# Side-chain requirements of a minibinder against an HTH crp-type domain-containing protein

A site made largely of loops poses a chemical problem: its exposed backbone groups and charged side chains are well satisfied by water, and a binder must compensate for the water it displaces while also fitting the nonpolar groups in between. The site considered here, on an HTH crp-type domain-containing protein from Enterobacteriaceae, combines such loops with short stretches of helix and strand. All structures and effects on binding described below are computed, and none has been measured in a laboratory.

Target sequence: MNGLTIPFEHFQTNKIAGVNFTAVMKLVYFFLDANKNQDGVIHISQTDLADMVGVTRATIGKVINSLKEMGLLVKSEQVAGNDILNYKTLPIRQYGRGYSK

Starting minibinder, 93 residues: GKKFKDGDGEKYLKDVKDPNITTIIIRPAGKDDDGNALLAFVITYKDGKDYSAFNVAIPVDVSEKDVKKLSDKKVKEALKEAVKIAKEAKAAQ

Modelled complex:
């Protein structure tokens, strides 16, 4: 397992796609991005992830759904068990006019 | 009027006429400095095995509380602008 690094640009990002980019979301996103397998796919137990972060598995499920809605995760075509996350991470890319300060 | 929830953008995929766009997600995203509601569009491309996603915010001419009641026509207009921005950003990468 690799550690994670959160670039300051993303550390200070508060919202993505109308969703609050919470501390738990940042920890999870950057941990997953640092721990992809040889095919660039995340195969990590949701139960183990919850234990590492110090939250419930239900909370991990909500975080994963939010990251998908924010365009930061996409489902992999590989096969995995029910407890195993099966995603690729995508870069944080935000564009457009008039984001409120 | 129409409701917006996570994933509501799927019905607009045919309208964008771009085979590389695989997912569109539309969400309310607060308001701009002028009080116009913002719509966030998460536009996902698949180029072979490679995915990319672009989060684009577009102001719409309604208040934040009315954004979920936008007509289909108004949403399509905002989406057209969002896709244009995403395509330009993608081409610049």
């Amino acid at each position: 397992m690799n550690g994670l690094t959160i670039p300051f640009e993303h550390f200070q990002t508060n919202k993505i796609a109308g969703v609050n980019f919470t501390a738990v979301m940042k920890l999870v996103y950057f941990f997953l991005d640092a721990n992809k397998n040889q095919d660039g796919v995340i195969h990590i137990s949701q139960t183990d992830l919850a234990d590492m972060v110090g939250v419930t598995r239900a909370t991990i499920g909500k975080v994963i759904n939010s990251l998908k809605e924010m365009g930061l995760l996409v489902k992999s075509e590989q096969v995995a068990g029910n407890d195993i996350l099966n995603y690729k991470t995508l870069p944080i890319r935000q564009y457009g006019r008039g984001y409120s300060k | 009027g129409k409701k917006f929830k996570d994933g509501d953008g799927e019905k607009y995929l045919k309208d964008v006429k771009d085979p590389n766009i695989t997912t569109i997600i539309i969400r309310p995203a607060g308001k701009d400095d002028d009080g116009n509601a913002l719509l966030a569009f998460v536009i996902t491309y698949k180029d072979g095995k490679d995915y990319s996603a672009f989060n684009v915010a577009i102001p719409v001419d309604v208040s934040e509380k009315d954004v979920k009641k936008l007509s289909d026509k108004k949403v399509k207009e905002a989406l057209k602008e969002a896709v244009k921005i995403a395509k330009e950003a993608k081409a610049a990468q």

Each trial makes a substitution in the reference, which is the best design so far and initially the starting minibinder.

## 1. Arg27Tyr

Arg27, on the binder's first strand, forms a salt bridge with target Glu69, hydrogen-bonds to the backbone of Ala17 and rests against Val19. Replacing it with tyrosine is predicted to impair binding severely. The variant cannot be placed reliably on the target, so its contacts are unknown. A neutral, rigid ring probably cannot reproduce the charge pairing and reach of arginine, which is retained.

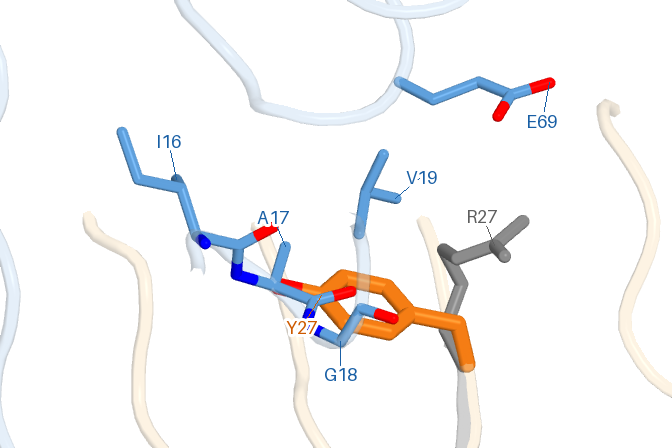
Arg27Tyr laid onto the reference pose, with the old side chain gray, the new one orange and target Ile16, Ala17, Gly18, Val19 and Glu69 blue. Here and below, any dashes link polar atoms that lie close in one sampled model; a bond that most other predictions lack is treated as absent in the text.

## 2. Phe54Leu

On the binder's third strand, Phe54 lies against target Arg93 and Tyr95. Leucine here is predicted to diminish binding and is not adopted. It still meets Tyr95 but loses Arg93, which suggests that the position needs to engage both.

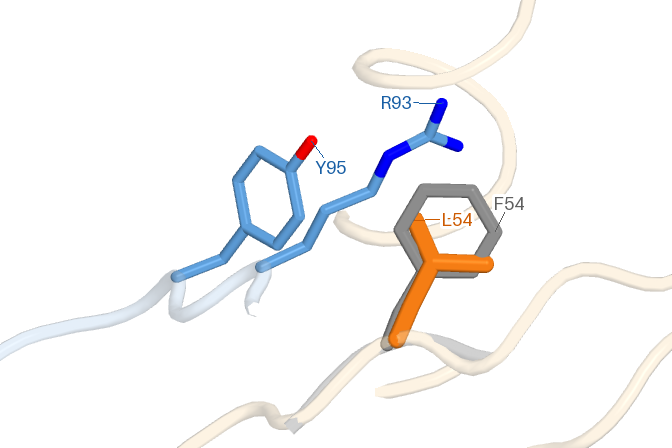
Phe54Leu beside target Arg93 and Tyr95.

## 3. Ala40Val

Valine replaces Ala40, a second-strand residue in contact with target Ala17. The substitution is predicted to be harmless but brings no gain, so the reference stands. Val40 keeps the same partner, while binder Val42 loses target Met70 and binder Asp6 is no longer near the like charge of target Glu69. These changes may offset each other.

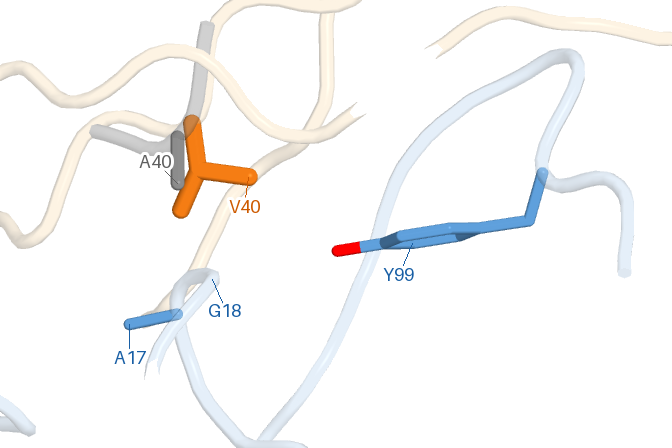
Ala40Val with target Ala17, Gly18 and Tyr99.

## 4. Phe54Glu

This trial exchanges the Phe54 ring, which touches target Arg93 and Tyr95, for a negatively charged glutamate. Predicted binding is essentially unchanged, and phenylalanine stays. Glu54 touches both residues, forming a salt bridge with Arg93 and a hydrogen bond with Tyr95. Elsewhere, binder Tyr51 trades target Leu90 for Lys88, and binder Arg27 and Gln93 gain contact with target Gly18 and Arg93, respectively. The new polar bonds may only just repay the loss of the ring and the cost of partly desolvating a charge.

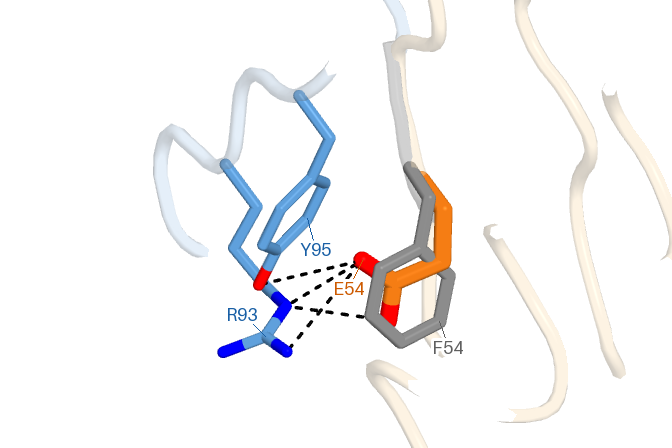
Phe54Glu beside target Arg93 and Tyr95.

## 5. Val56Leu

Val56, on the third strand, sits against target Tyr95. Lengthening it to leucine is predicted to be harmful, so valine is kept. Leu56 still touches Tyr95, and the contacts do not explain the decline. One possibility is that valine, branched at its β-carbon, better supports the strand.

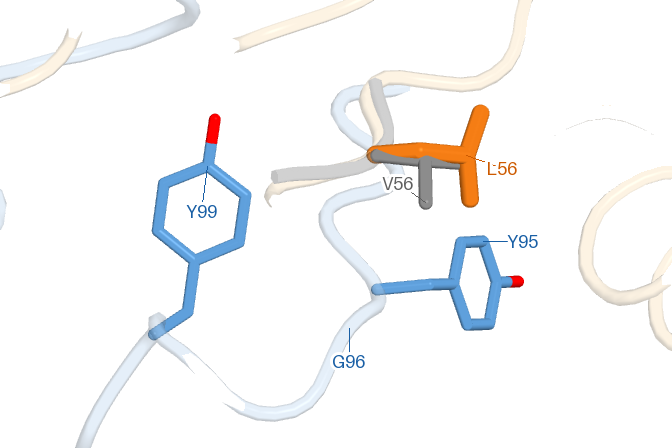
Val56Leu with target Tyr95, Gly96 and Tyr99.

## 6. Phe54Val

Valine now takes the place of Phe54, the neighbor of target Arg93 and Tyr95. The change is predicted to impair binding and is discarded. Val54 reaches only Tyr95, and binder Tyr51 loses target Leu90. As with leucine, a shorter aliphatic group seems unable to span both partners.

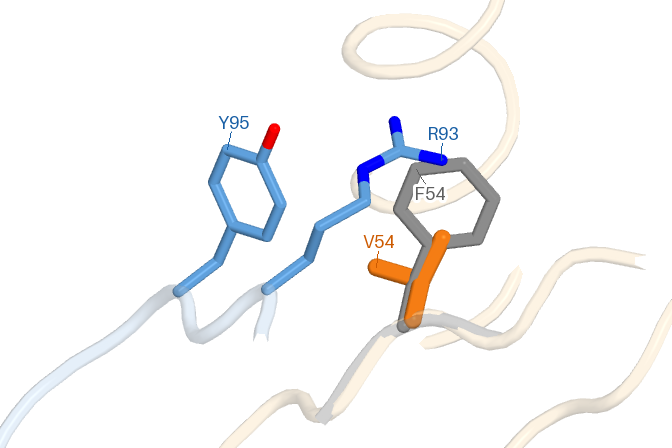
Phe54Val beside target Arg93 and Tyr95.

## 7. Asn55His

Asn55 pairs the backbone of the third strand with that of target Arg93 and Tyr95. It also touches Ala17 and Gln94 and hydrogen-bonds to Tyr99. Histidine is predicted to diminish binding greatly, and asparagine remains. No dependable model of the complex emerges, but the bulkier ring plausibly does not fit where the backbones approach so closely.

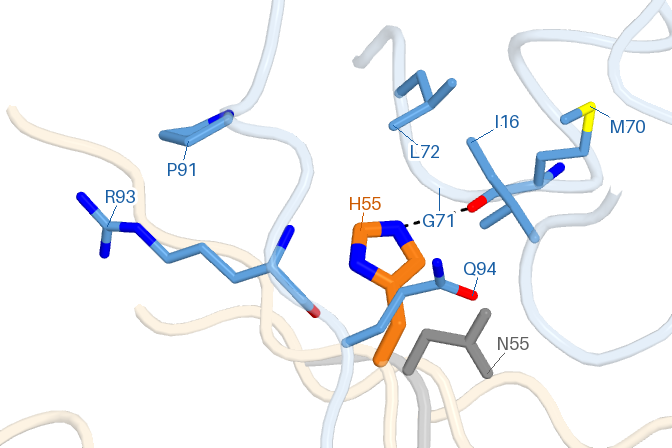
Asn55His among target Ile16, Met70, Gly71, Leu72, Pro91, Arg93 and Gln94.

## 8. Asp6Thr

Asp6, in a binder loop, lies near the similarly charged target Glu69. Neutral threonine is predicted to leave binding about the same, and the reference is unchanged. Thr6 has no persistent contact with the target. Any repulsion was probably weak, as expected for peripheral charges screened by water.

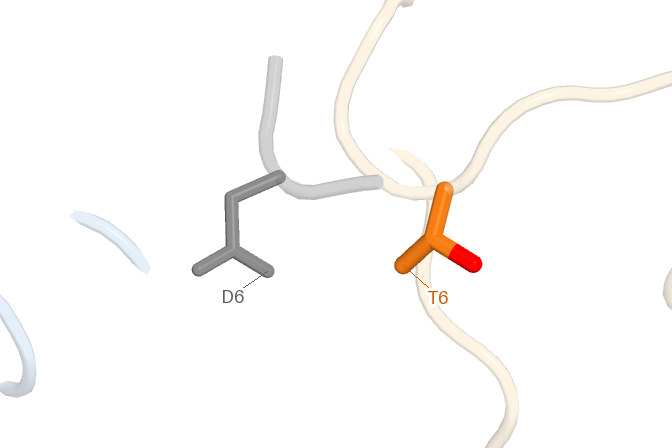
Asp6Thr with the old binder laid onto the new pose and no target residue near enough to draw.

## 9. Phe54Tyr

Tyrosine adds a hydroxyl to the Phe54 ring that lies against target Arg93 and Tyr95. This substitution is predicted to improve binding, and the variant becomes the reference. Tyr54 preserves both contacts, and binder Asp6 is no longer close to target Glu69. No new hydrogen bond from the hydroxyl is evident, so the cause is uncertain. A ring that spans both partners and ends in a polar group may suit these partly polar surroundings.

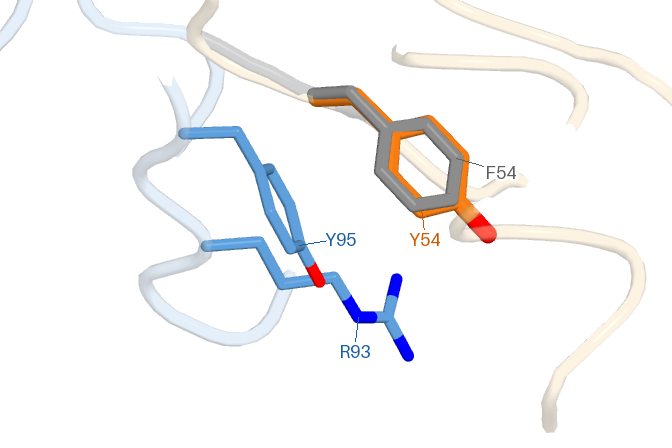
Phe54Tyr beside target Arg93 and Tyr95.

## 10. Ala57Tyr

In the new reference, Ala57 of the third strand engages the target through a backbone hydrogen bond with Tyr95. Tyrosine here is predicted to boost binding and is carried forward alongside Tyr54. Tyr57 settles against target Ala17, Gln94 and Tyr99 and hydrogen-bonds to Gln94 and the Ala17 backbone, while its own backbone pairs with Arg97 as well as Tyr95. The gain probably comes from filling space that alanine left open and linking two target loops.

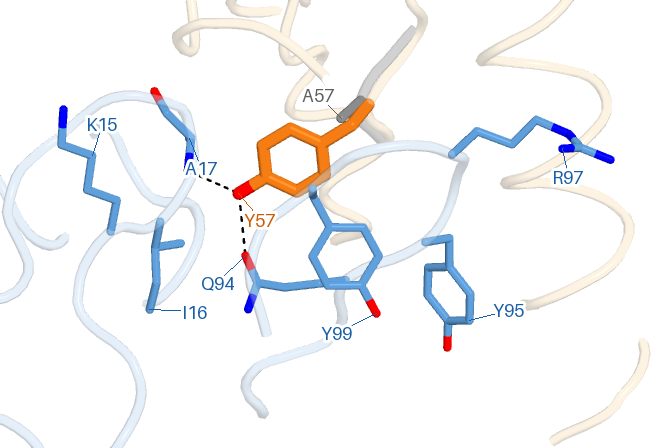
Ala57Tyr among target Lys15, Ile16, Ala17, Gln94, Tyr95, Arg97 and Tyr99.

## 11. Ser52Thr

Ser52, on the third strand, only grazes target Leu90 and Arg93. Threonine is predicted to be harmful, so serine stays. Thr52 hydrogen-bonds to target Arg93, but binder Gln93 loses its hydrogen bond to that residue. Binder Leu38 also gains contact with target Tyr99, and binder Glu81 forms a salt bridge with target Arg97. The extra bulk may unsettle the arrangement around Arg93, although the contacts give no clear explanation.

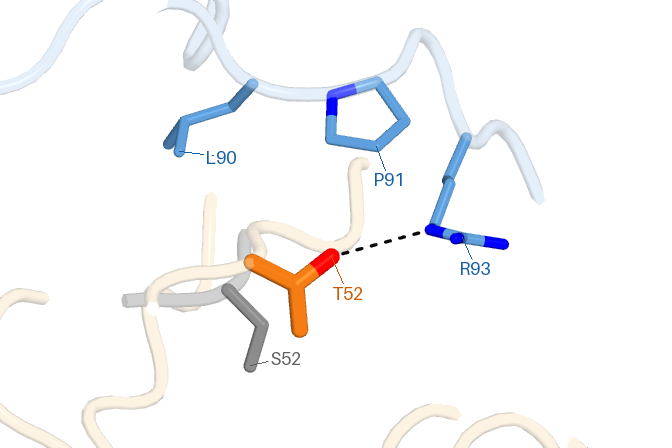
Ser52Thr with target Leu90, Pro91 and Arg93.

## 12. Tyr57Ile

Isoleucine replaces Tyr57, whose side chain touches target Ala17, Gln94 and Tyr99 and hydrogen-bonds to the first two. The exchange is predicted to impair binding, and the reference keeps tyrosine. Ile57 retains the backbone pairing with Tyr95 and Arg97 and the contact with Tyr99, but loses Ala17 and Gln94. This supports the inference that the reach and hydroxyl of tyrosine matter beyond simple hydrophobic bulk.

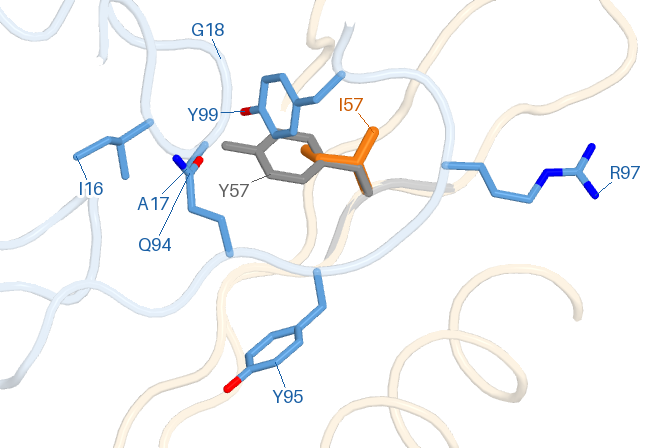
Tyr57Ile among target Ile16, Ala17, Gly18, Gln94, Tyr95, Arg97 and Tyr99.

## 13. Val42Lys

Val42, on the second strand, makes a nonpolar contact with target Met70. Lysine is predicted to be very harmful and is rejected. Lys42 leaves Met70, touches Gly71 and hydrogen-bonds to the Lys68 backbone, while binder Ile25 loses target Glu69. The Leu38 and Glu81 contacts of trial 11 reappear. A long, charged side chain probably disrupts a snug nonpolar patch at a cost these additions cannot repay.

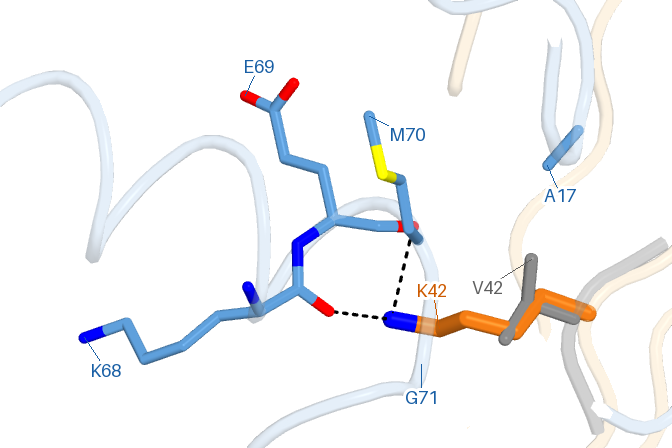
Val42Lys with target Ala17, Lys68, Glu69, Met70 and Gly71.

## 14. Ala53Gln

Ala53 of the third strand, which faces target Gly71, becomes glutamine. The substitution is predicted to diminish binding sharply, and alanine is retained. Gln53 touches target Leu90 as well as Gly71, and binder Leu38 meets target Tyr99. An alanine in contact with a glycine implies a close approach, so glutamine may crowd the interface or bury an amide with no partner.

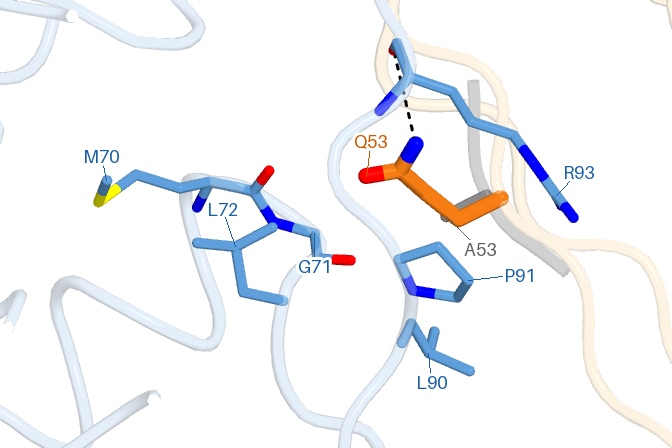
Ala53Gln among target Met70, Gly71, Leu72, Leu90, Pro91 and Arg93.

## 15. Ser52Trp

Tryptophan is introduced at Ser52, which is in marginal contact with target Leu90 and Arg93. It is predicted to impair binding heavily, leaving the reference as it was. Trp52 merely brushes Arg93, and the binder's Leu38 and Glu81 contacts appear again. These contacts do not account for so large a loss. Together with the threonine result, it suggests that added bulk is poorly tolerated here.

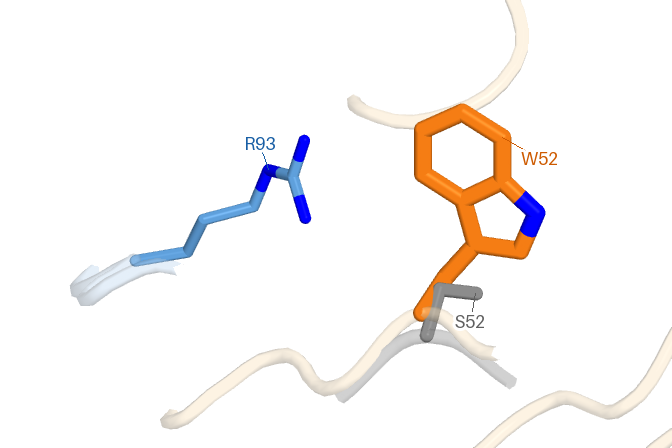
Ser52Trp beside target Arg93.

## 16. Ala89Asp

From the binder's third helix, Ala89 rests against target Tyr95. Aspartate in its place is predicted to diminish binding and is not kept. Asp89 maintains the contact and adds a hydrogen bond to Tyr95. That bond may be outweighed by the desolvation of a carboxylate beside the ring and by aspartate's low helix propensity.

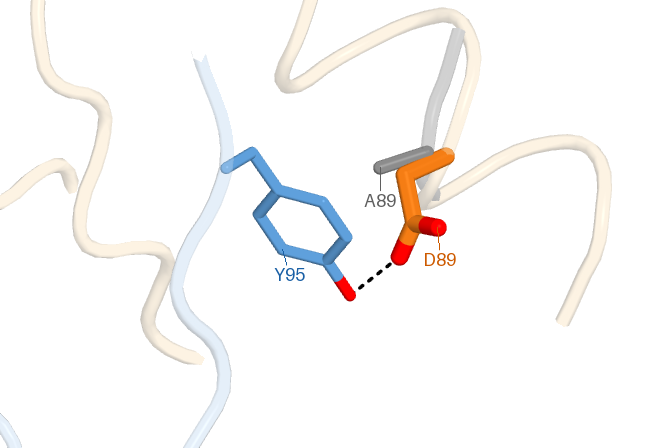
Ala89Asp beside target Tyr95.

## 17. Ala29Ser

Ala29, on the first strand, makes only slight contact with target Gly18. Serine is predicted to be harmless, with no advantage that would change the reference. Ser29 hydrogen-bonds to the Gly18 backbone, probably replacing a comparable bond to water.

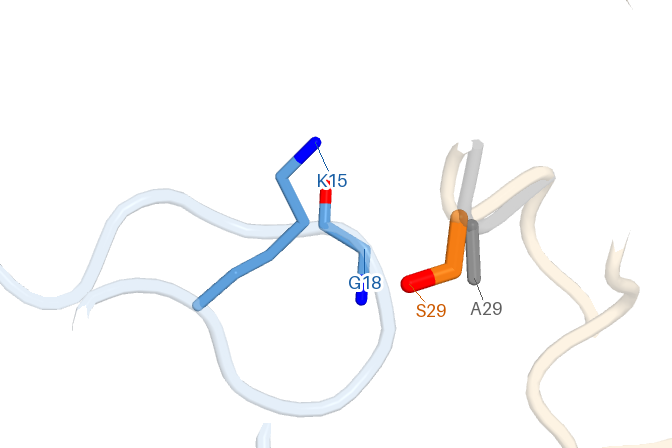
Ala29Ser with target Lys15 and Gly18.

## The final design and what the target favors

The best design overall carries Phe54Tyr and Ala57Tyr. Its interface is modelled with confidence, and the two substitutions together are predicted to improve binding greatly over the start.

Final sequence: GKKFKDGDGEKYLKDVKDPNITTIIIRPAGKDDDGNALLAFVITYKDGKDYSAYNVYIPVDVSEKDVKKLSDKKVKEALKEAVKIAKEAKAAQ

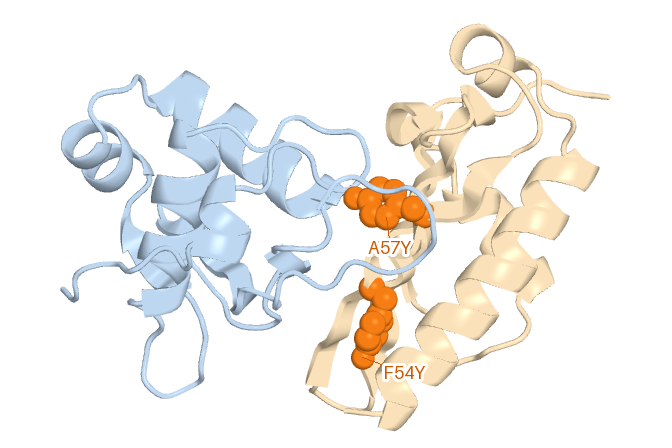
The final complex, with the target pale blue, the binder pale orange and the side chains introduced by Phe54Tyr and Ala57Tyr as orange spheres.

The predictions favor a binder whose third strand pairs, through positions 55 and 57, with the target backbone from Arg93 to Arg97. On that strand they favor asparagine at 55 and tyrosine at 57, where a long ring with a hydroxyl reaches target Ala17 and Gln94. Position 54 does best with a side chain that engages both target Arg93 and Tyr95, with tyrosine ahead of phenylalanine and glutamate. Around this core, the preferred binder residues are Arg27 for its salt bridge with target Glu69, nonpolar Val42 against target Met70, compact Val56 and Ala89 against target Tyr95, and small side chains at 52 and 53.

The predictions disfavor added bulk at binder positions 52, 53, 55 and 56, aliphatic replacements for the rings at 54 and 57, tyrosine at 27, lysine at 42 and aspartate at 89. The modest changes tried at 6, 29 and 40 make little difference. An extra hydrogen bond or salt bridge is not by itself a sign of better predicted binding, which appears to depend on whether the whole side chain suits the space and polarity around it.